# Editing a minibinder against a Tepidimonas nucleotidyltransferase domain protein

The surface covered by this binder ran from a target helix bearing leucine, aromatic and arginine side chains, across a strand with backbone groups available for hydrogen bonding, to a neighboring stretch of loop and helix. It belonged to a nucleotidyltransferase domain protein from Tepidimonas, and a 65-residue minibinder lay against it with two helices.

The target sequence was: MLGAVLRYEVESMDRDDILDTLRRQRALLAERFGVRAIALFGSQARGDATPSSDIDLLVELDPAHRTLRNYFQLRDHLQQALGSPVDMSTPDALKPAIRHRVQSEAIYA

The starting binder was: MKVEIKKPLTEKEREELIEDIELLEALKKTYLEKYKENGGKPKGGAYTYMTIVYLFKELIKKLNQ

Predicted complex (target, then binder):
Amino acid sequence: MLGAVLRYEVESMDRDDILDTLRRQRALLAERFGVRAIALFGSQARGDATPSSDIDLLVELDPAHRTLRNYFQLRDHLQQALGSPVDMSTPDALKPAIRHRVQSEAIYA
Amino acid sequence: MKVEIKKPLTEKEREELIEDIELLEALKKTYLEKYKENGGKPKGGAYTYMTIVYLFKELIKKLNQ
């Protein structure tokens, strides 16, 4: 018997894994956090992420859930679910030119 | 950040505002620490910071309606 040790490398989530996770959680995100829509953008969406890249998310919240407390509860939930730091915005928080750029690369879950 | 409240607040509204201000100030401190660590350039959390400032301004608008 060879004394070989099976080595398991844990890979970070790629774009498709991120989107799949978000899609599986759509009902929970809507019911618990008021998420109307959620999209991936930035380096993860473009396919040029590095190991140090955050996961950039664009979220649309219903009006009753547009609070600091809900925002951080949602971000913390997503960071736990995705296993990586999340940098999260709502469309209305972005200046128009930045919003257009973000929305042009956004991939909706 | 300069906060002006033009109407009397209920006790609940006042407590929530104080908690939100304390949270925002703590987050500004964290963002400034990341900014210094990144050579005076924003890295990670720029969208988060922009969003929390926006949400706090929206709270202030509601309280002044």
């Amino acid at each position: 018997m060879l004394g070989a040790v099976l080595r398991y490398e844990v890979e970070s989530m790629d774009r498709d894994d991120i989107l799949d996770t978000l899609r599986r959680q759509r009902a929970l995100l809507a019911e618990r956090f008021g998420v109307r829509a959620i999209a991936l953008f930035g380096s993860q969406a473009r396919g040029d992420a590095t190991p140090s890249s955050d996961i950039d998310l664009l979220v649309e919240l219903d009006p009753a859930h547009r609070t600091l407390r809900n925002y951080f509860q949602l971000r913390d939930h997503l960071q736990q679910a995705l296993g990586s730091p999340v940098d999260m915005s709502t469309p209305d928080a972005l200046k128009p030119a930045i919003r257009h750029r973000v929305q042009s690369e956004a991939i909706y879950a | 950040m300069k906060v002006e409240i033009k109407k009397p607040l209920t006790e609940k509204e006042r407590e929530e505002l104080i908690e939100d201000i304390e949270l925002l100030e703590a987050l500004k401190k964290t963002y400034l620490e990341k900014y210094k660590e990144n050579g005076g350039k924003p890295k990670g959390g720029a969208y988060t910071y922009m969003t929390i400032v926006y949400l706090f301004k929206e709270l202030i608008k509601k309280l002044n309606q």

Every complex here was modeled, and every binding outcome was predicted from those models rather than measured. Each variant made one edit to the running best and was compared with it.

## Variant 1: D20M

We began in binder helix 1, where D20 rested against target L68 and formed a salt bridge with target R69. Methionine in its place left predicted affinity about the same. M20 kept the L68 contact without the salt bridge, suggesting that the charge pair was dispensable. The starting design remained the running best.

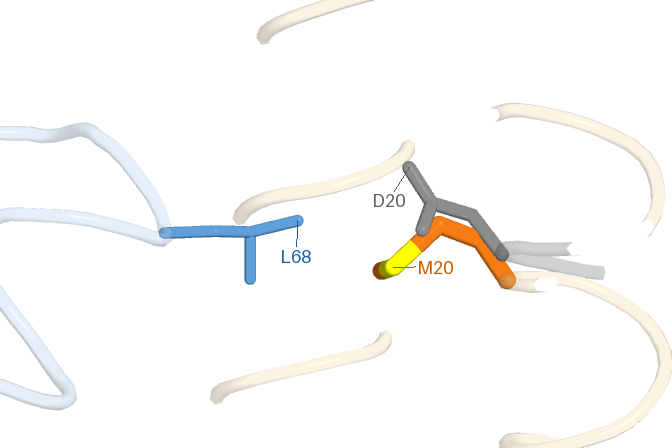
D20M beside target L68, with the old side chain in gray, the new one in orange and target residues in blue. The close-ups each come from a single predicted structure, whose polar contacts are dashed; the discussion ignores those that don't recur across predictions.

## Variant 2: G44K

Binder G44, in a loop, only grazed target D54 and D87. A lysine there was predicted to be tolerated, and was not kept. K44 reached D54, but bringing a positive side chain to this acidic patch apparently added little.

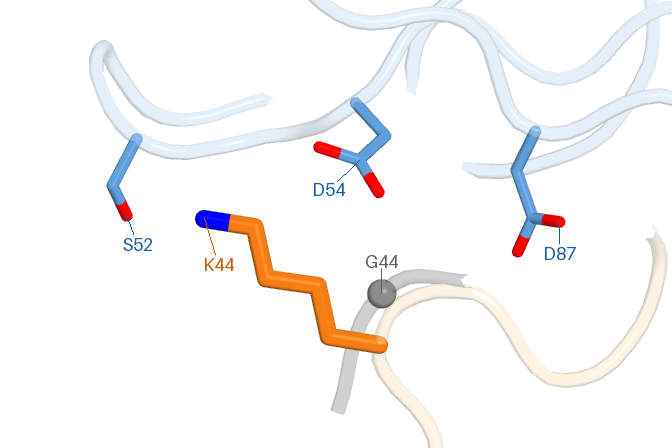
G44K with target S52, D54 and D87.

## Variant 3: D20S

Back at binder D20, the partner of target L68 and R69, the replacement was serine. Predicted affinity rose, and D20S entered the running best.

S20 merely brushed L68. Elsewhere, binder L23 gained contact with L68, while binder T48 reached target R75 and formed a backbone hydrogen bond with target M88. Why serine and not methionine? Both removed the charge, so the smaller size may have let the binder settle more closely.

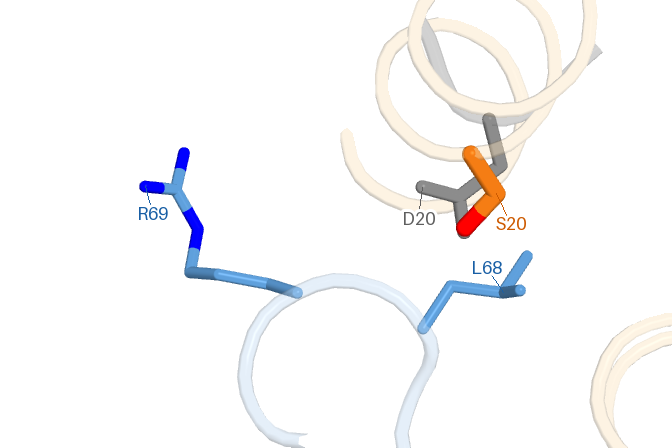
D20S with target L68 and R69.

## Variant 4: Y54F

Over in helix 2, binder Y54 lay against target D92 and A93. Phenylalanine, which lacks the hydroxyl, was neither favored nor disfavored by the calculation. The ring kept both contacts, so the hydroxyl seemed unimportant. Tyrosine stayed.

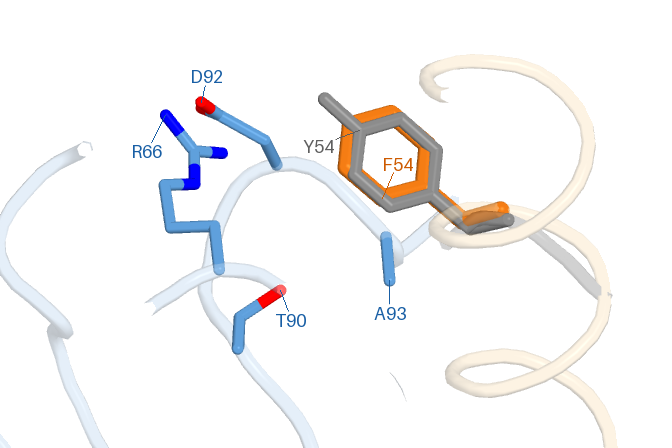
Y54F with target R66, T90, D92 and A93.

## Variant 5: I52A

Binder I52, also in helix 2, met the hydrophobic cluster of target L68, Y71 and F72. What happened when it was trimmed to alanine? Predicted affinity rose sharply, and I52A joined D20S in the running best.

A52 touched only F72. Binder T48 lost its contacts with target Y71 and R75, while binder T51 gained one with target T90. The isoleucine had probably crowded the interface: a side chain can touch several neighbors and still hold its helix away from a better fit.

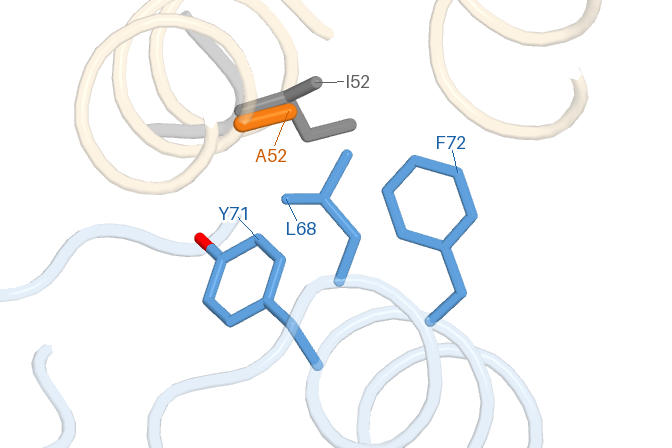
I52A with target L68, Y71 and F72.

## Variant 6: Y54S

By now binder Y54 was hydrogen-bonded to target D92, as well as lying against D92 and A93. Cutting it back to serine made little difference to predicted affinity, and the edit was set aside. S54 hardly reached either residue, which suggested that even the ring contributed little.

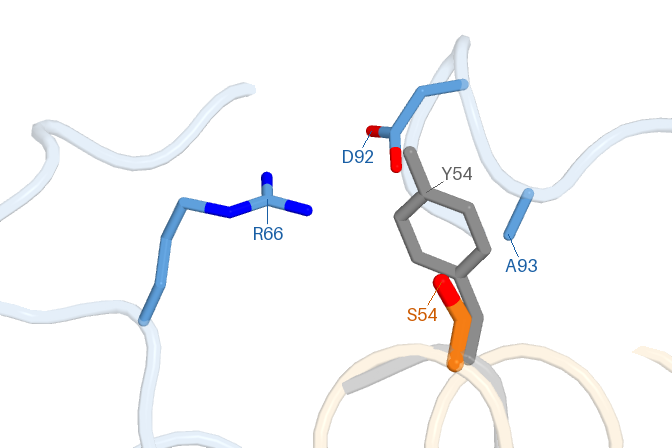
Y54S with target R66, D92 and A93.

## Variant 7: L55Y

Next door, binder L55 contacted target R66 and Y71. The calculation disfavored tyrosine here, so leucine stayed. Y55 kept those partners, added target L68 and hydrogen-bonded to target T90, but binder T51 lost its own T90 contact. The larger ring may have gained its contacts at the expense of the surrounding fit.

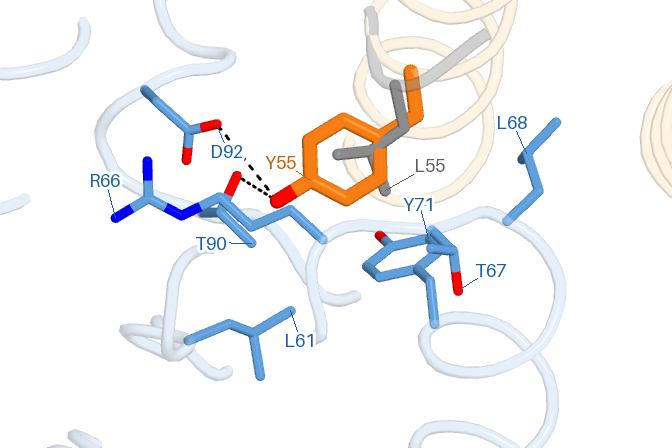
L55Y with target R66, L68, Y71 and T90 among its neighbors.

## Variant 8: G44Y

The binder's loop glycine, at the fringe of target D54 and D87, next became tyrosine. Predicted affinity held level, and glycine was retained. Y44 leaned on D54, as lysine had, so the position appeared to offer room with little reward for filling it.

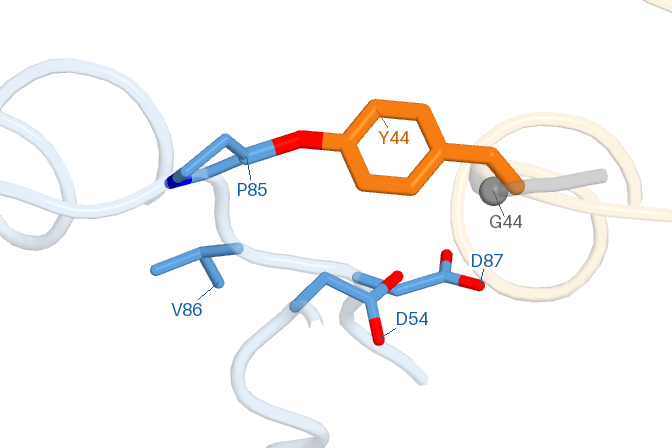
G44Y with target D54, P85, V86 and D87.

## Variant 9: A46D

At the start of helix 2, binder A46 hydrogen-bonded to target D87 through its backbone. Aspartate was predicted to be tolerated, leaving the running best unchanged. The bond survived, presumably because it did not depend on the side chain, and binder Y47 picked up a contact with target I98.

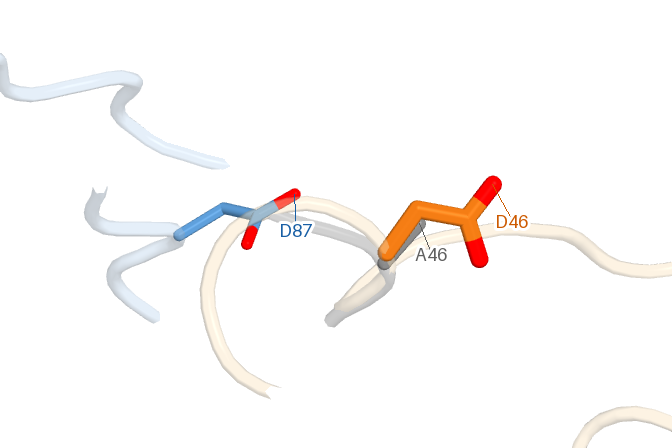
A46D with target D87.

## Variant 10: T51W

Binder T51, in helix 2, sat among target Y71, S89, T90 and A93 and hydrogen-bonded to S89. With tryptophan there, predicted affinity fell steeply, and the edit was dropped.

W51 reached target V59, L61 and M88, but lost A93 and the S89 hydrogen bond, and binder A52 came away from target F72. The bulky indole likely disrupted a site suited to a small polar residue.

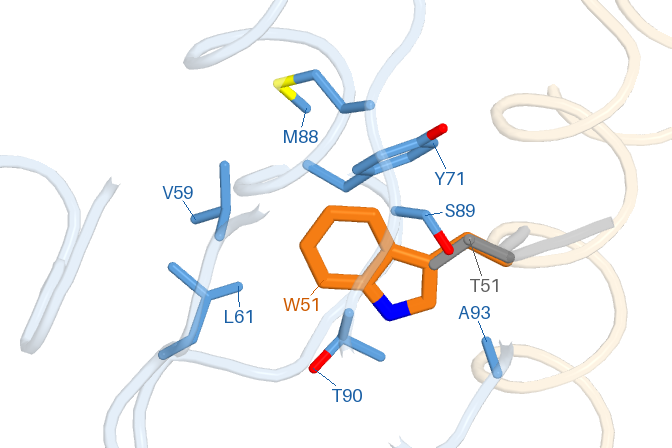
T51W with target V59, L61, Y71, M88, S89, T90 and A93.

## Variant 11: A52L

Binder A52, whose contact was target F72, was enlarged to leucine. This was predicted to be severely damaging, so alanine stayed. L52 touched target L68 and Y71 instead of F72, and binder L23 lost L68. Leucine and isoleucine had now both ranked far below alanine, supporting the idea that space here was tight.

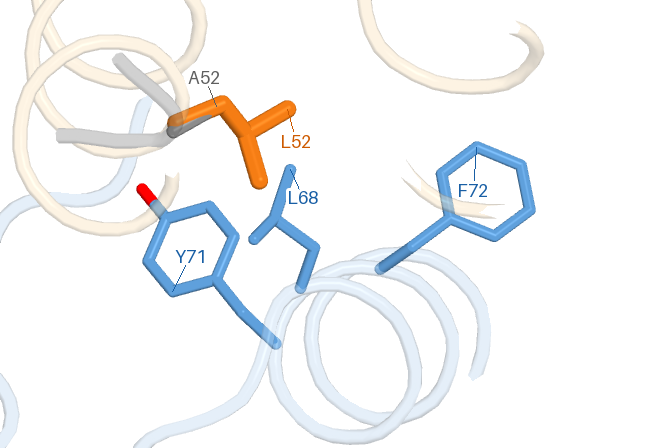
A52L with target L68, Y71 and F72.

## Variant 12: T51Y

Tyrosine then replaced binder T51, which was hydrogen-bonded to target S89 and flanked by target Y71, T90 and A93. The calculation strongly disfavored it, and threonine remained.

Y51 kept the flanking contacts but lost S89. Binder A52 parted from target F72, and binder Y54 from target D92 and A93. As with tryptophan, a large ring seemed to unseat the helix, and its distant hydroxyl was apparently no substitute for threonine's.

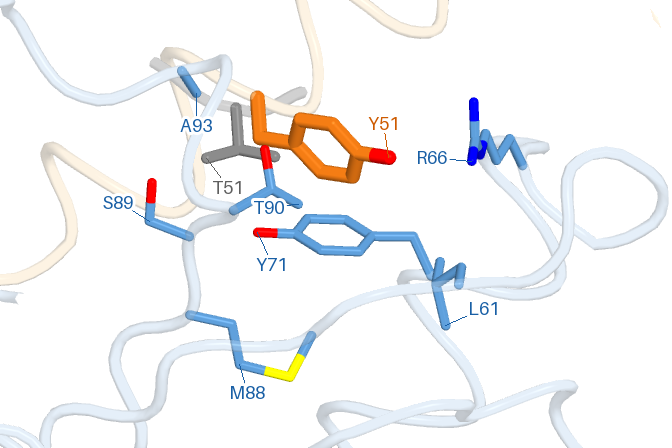
T51Y with nearby target residues including Y71, S89, T90 and A93.

## Variant 13: E4K

Binder E4 lay in a loop near the N-terminus, with no lasting target contact. Reversing its charge left predicted affinity essentially unchanged. K4 did not engage the target either, the likely explanation, and was not carried forward.

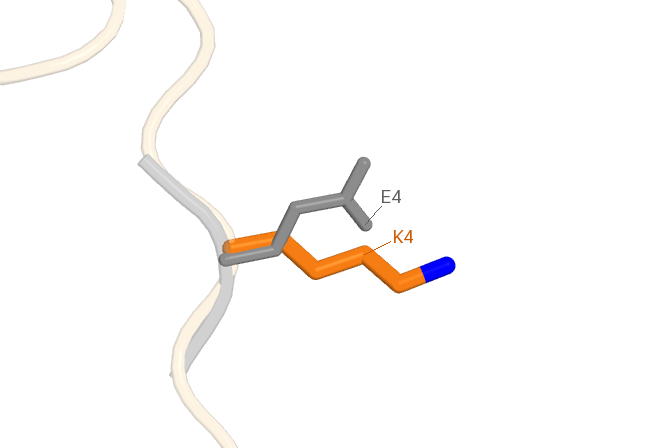
E4K, with no target residue near enough to be drawn.

## Variant 14: L23M

In helix 1, binder L23 nestled against target L68, R69 and F72. Methionine was predicted to be tolerated. It met the same residues, suggesting that a similarly sized hydrophobic chain could do the same job. The running best kept leucine.

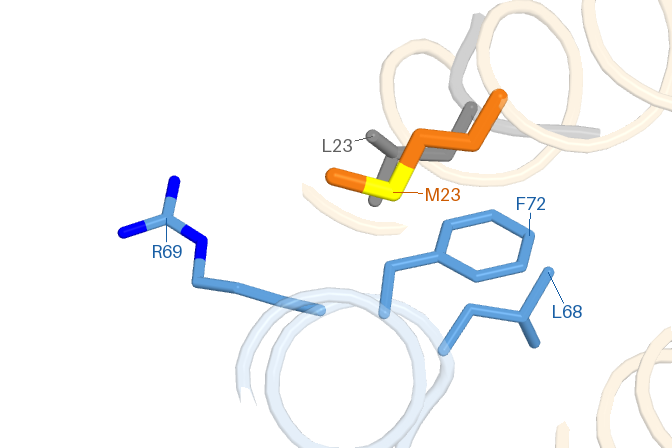
L23M with target L68, R69 and F72.

## Variant 15: T48Y

Binder T48, early in helix 2, used both its backbone and its hydroxyl to hydrogen-bond with target D87 and the backbone of target M88. On the change to tyrosine, predicted affinity fell, and the edit was discarded.

Y48 kept the backbone bonds and lay against target Y71, F72 and R75, but the side-chain bonds disappeared. Binder K34 also came close to the like-charged R75. The new packing probably could not repay these polar costs.

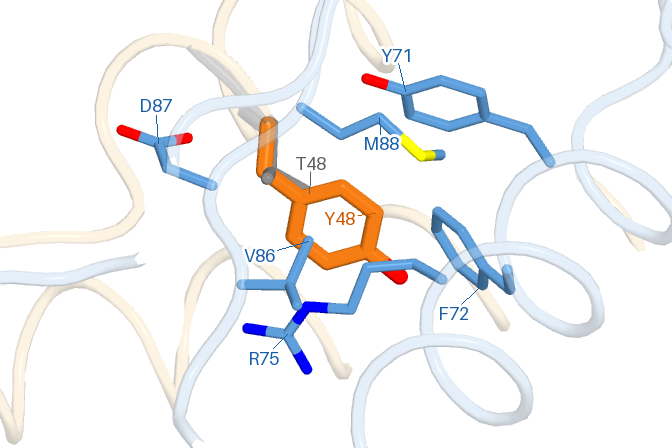
T48Y with target Y71, F72, R75, V86, D87 and M88.

## Variant 16: A46R

Binder A46, linked by its backbone to target D87, next became arginine. The calculation showed no clear preference, and alanine stayed. R46 preserved the bond, while binder T48 gained contacts with target Y71 and R75 and binder T51 bonded to the target M88 backbone. With either charge tolerated, position 46 seemed to act through its main chain.

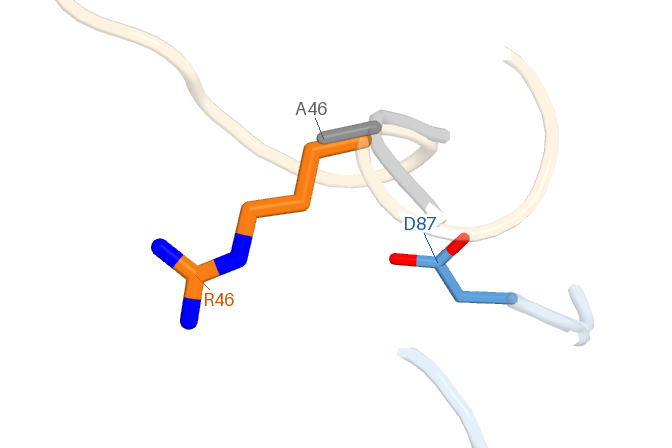
A46R with target D87.

## Variant 17: L27A

Binder L27, in helix 1, rested on target F72. Shortening it to alanine was predicted to be advantageous, and L27A joined D20S and I52A in the running best.

A27 still touched F72, binder T48 now did too, and binder K34 formed a salt bridge with target D54. Less bulk beside the target helix may again have allowed a closer fit.

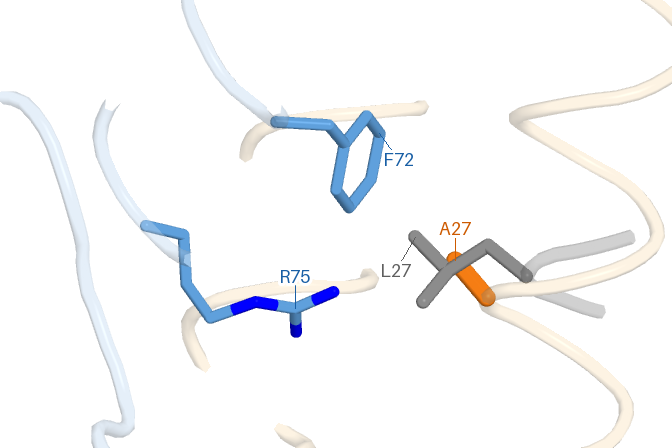
L27A with target F72 and R75.

## Variant 18: Y54S

In this new background, binder Y54 still contacted target D92 and A93 and hydrogen-bonded to D92. Serine once more left predicted affinity about level, and was not adopted. S54 only skimmed those residues. Binder Y47 gained target D56, and binder T51 traded packing against target S89 for a bond to the target T90 backbone, adjustments that may have offset any small loss.

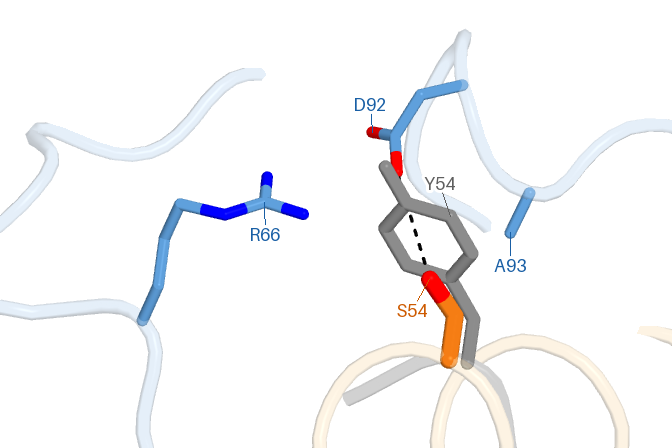
Y54S beside target R66, D92 and A93.

## Variant 19: A27V

Binder A27, against target F72, grew to valine. The edit was predicted to be tolerated but brought no gain, so alanine stayed. V27 kept the F72 contact, while the salt bridge between binder K34 and target D54 vanished. That bridge was therefore unlikely to explain the benefit of L27A alone; being shorter than leucine fitted both results better.

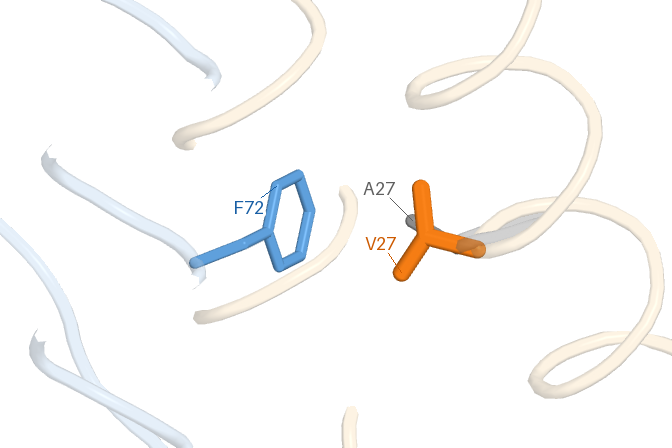
A27V with target F72.

## The resulting design

The best design overall came from variant 17 and carried D20S, L27A and I52A. The calculation favored it strongly over the start, and its interface was modeled with confidence.

Its sequence was: MKVEIKKPLTEKEREELIESIELLEAAKKTYLEKYKENGGKPKGGAYTYMTAVYLFKELIKKLNQ

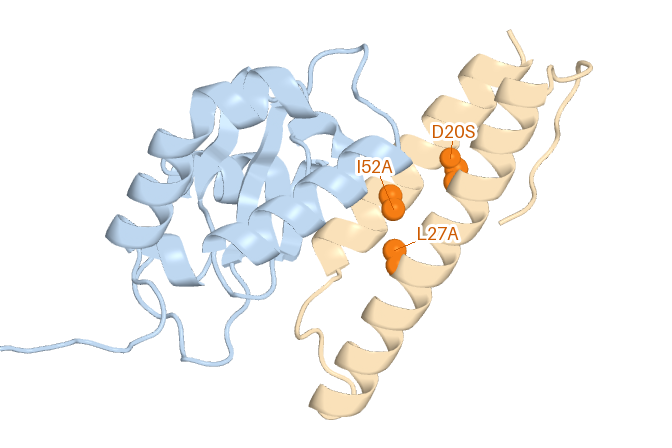
The whole final complex, with the target in pale blue, the binder in pale orange and side chains that differ from the start as orange spheres.

## What this target wanted from a binder

Along the target strand, the predictions favored small hydrogen-bonding side chains: binder T48 for target D87 and M88, and binder T51 for target S89. The binder backbone from G45 through T48 also engaged D87. Binder Y47 lay against target F41, D87, S89 and L94, and binder E19 paired with target R69, although neither was tested by an edit.

Against the target helix bearing L68, Y71 and F72, the predictions favored modest size: serine at binder position 20, alanine or valine at 27 and, above all, alanine at 52. Medium hydrophobic residues completed that face, with leucine or methionine at 23 and leucine at 55. Binder positions 4, 44, 46 and 54 accepted every replacement tried without a predicted gain.

What the predictions advised against was bulk in the middle of the interface: aromatic rings at binder positions 48, 51 and 55, and leucine or isoleucine at 52. Several of those residues reached more of the target, yet the calculation preferred the smaller side chain each time.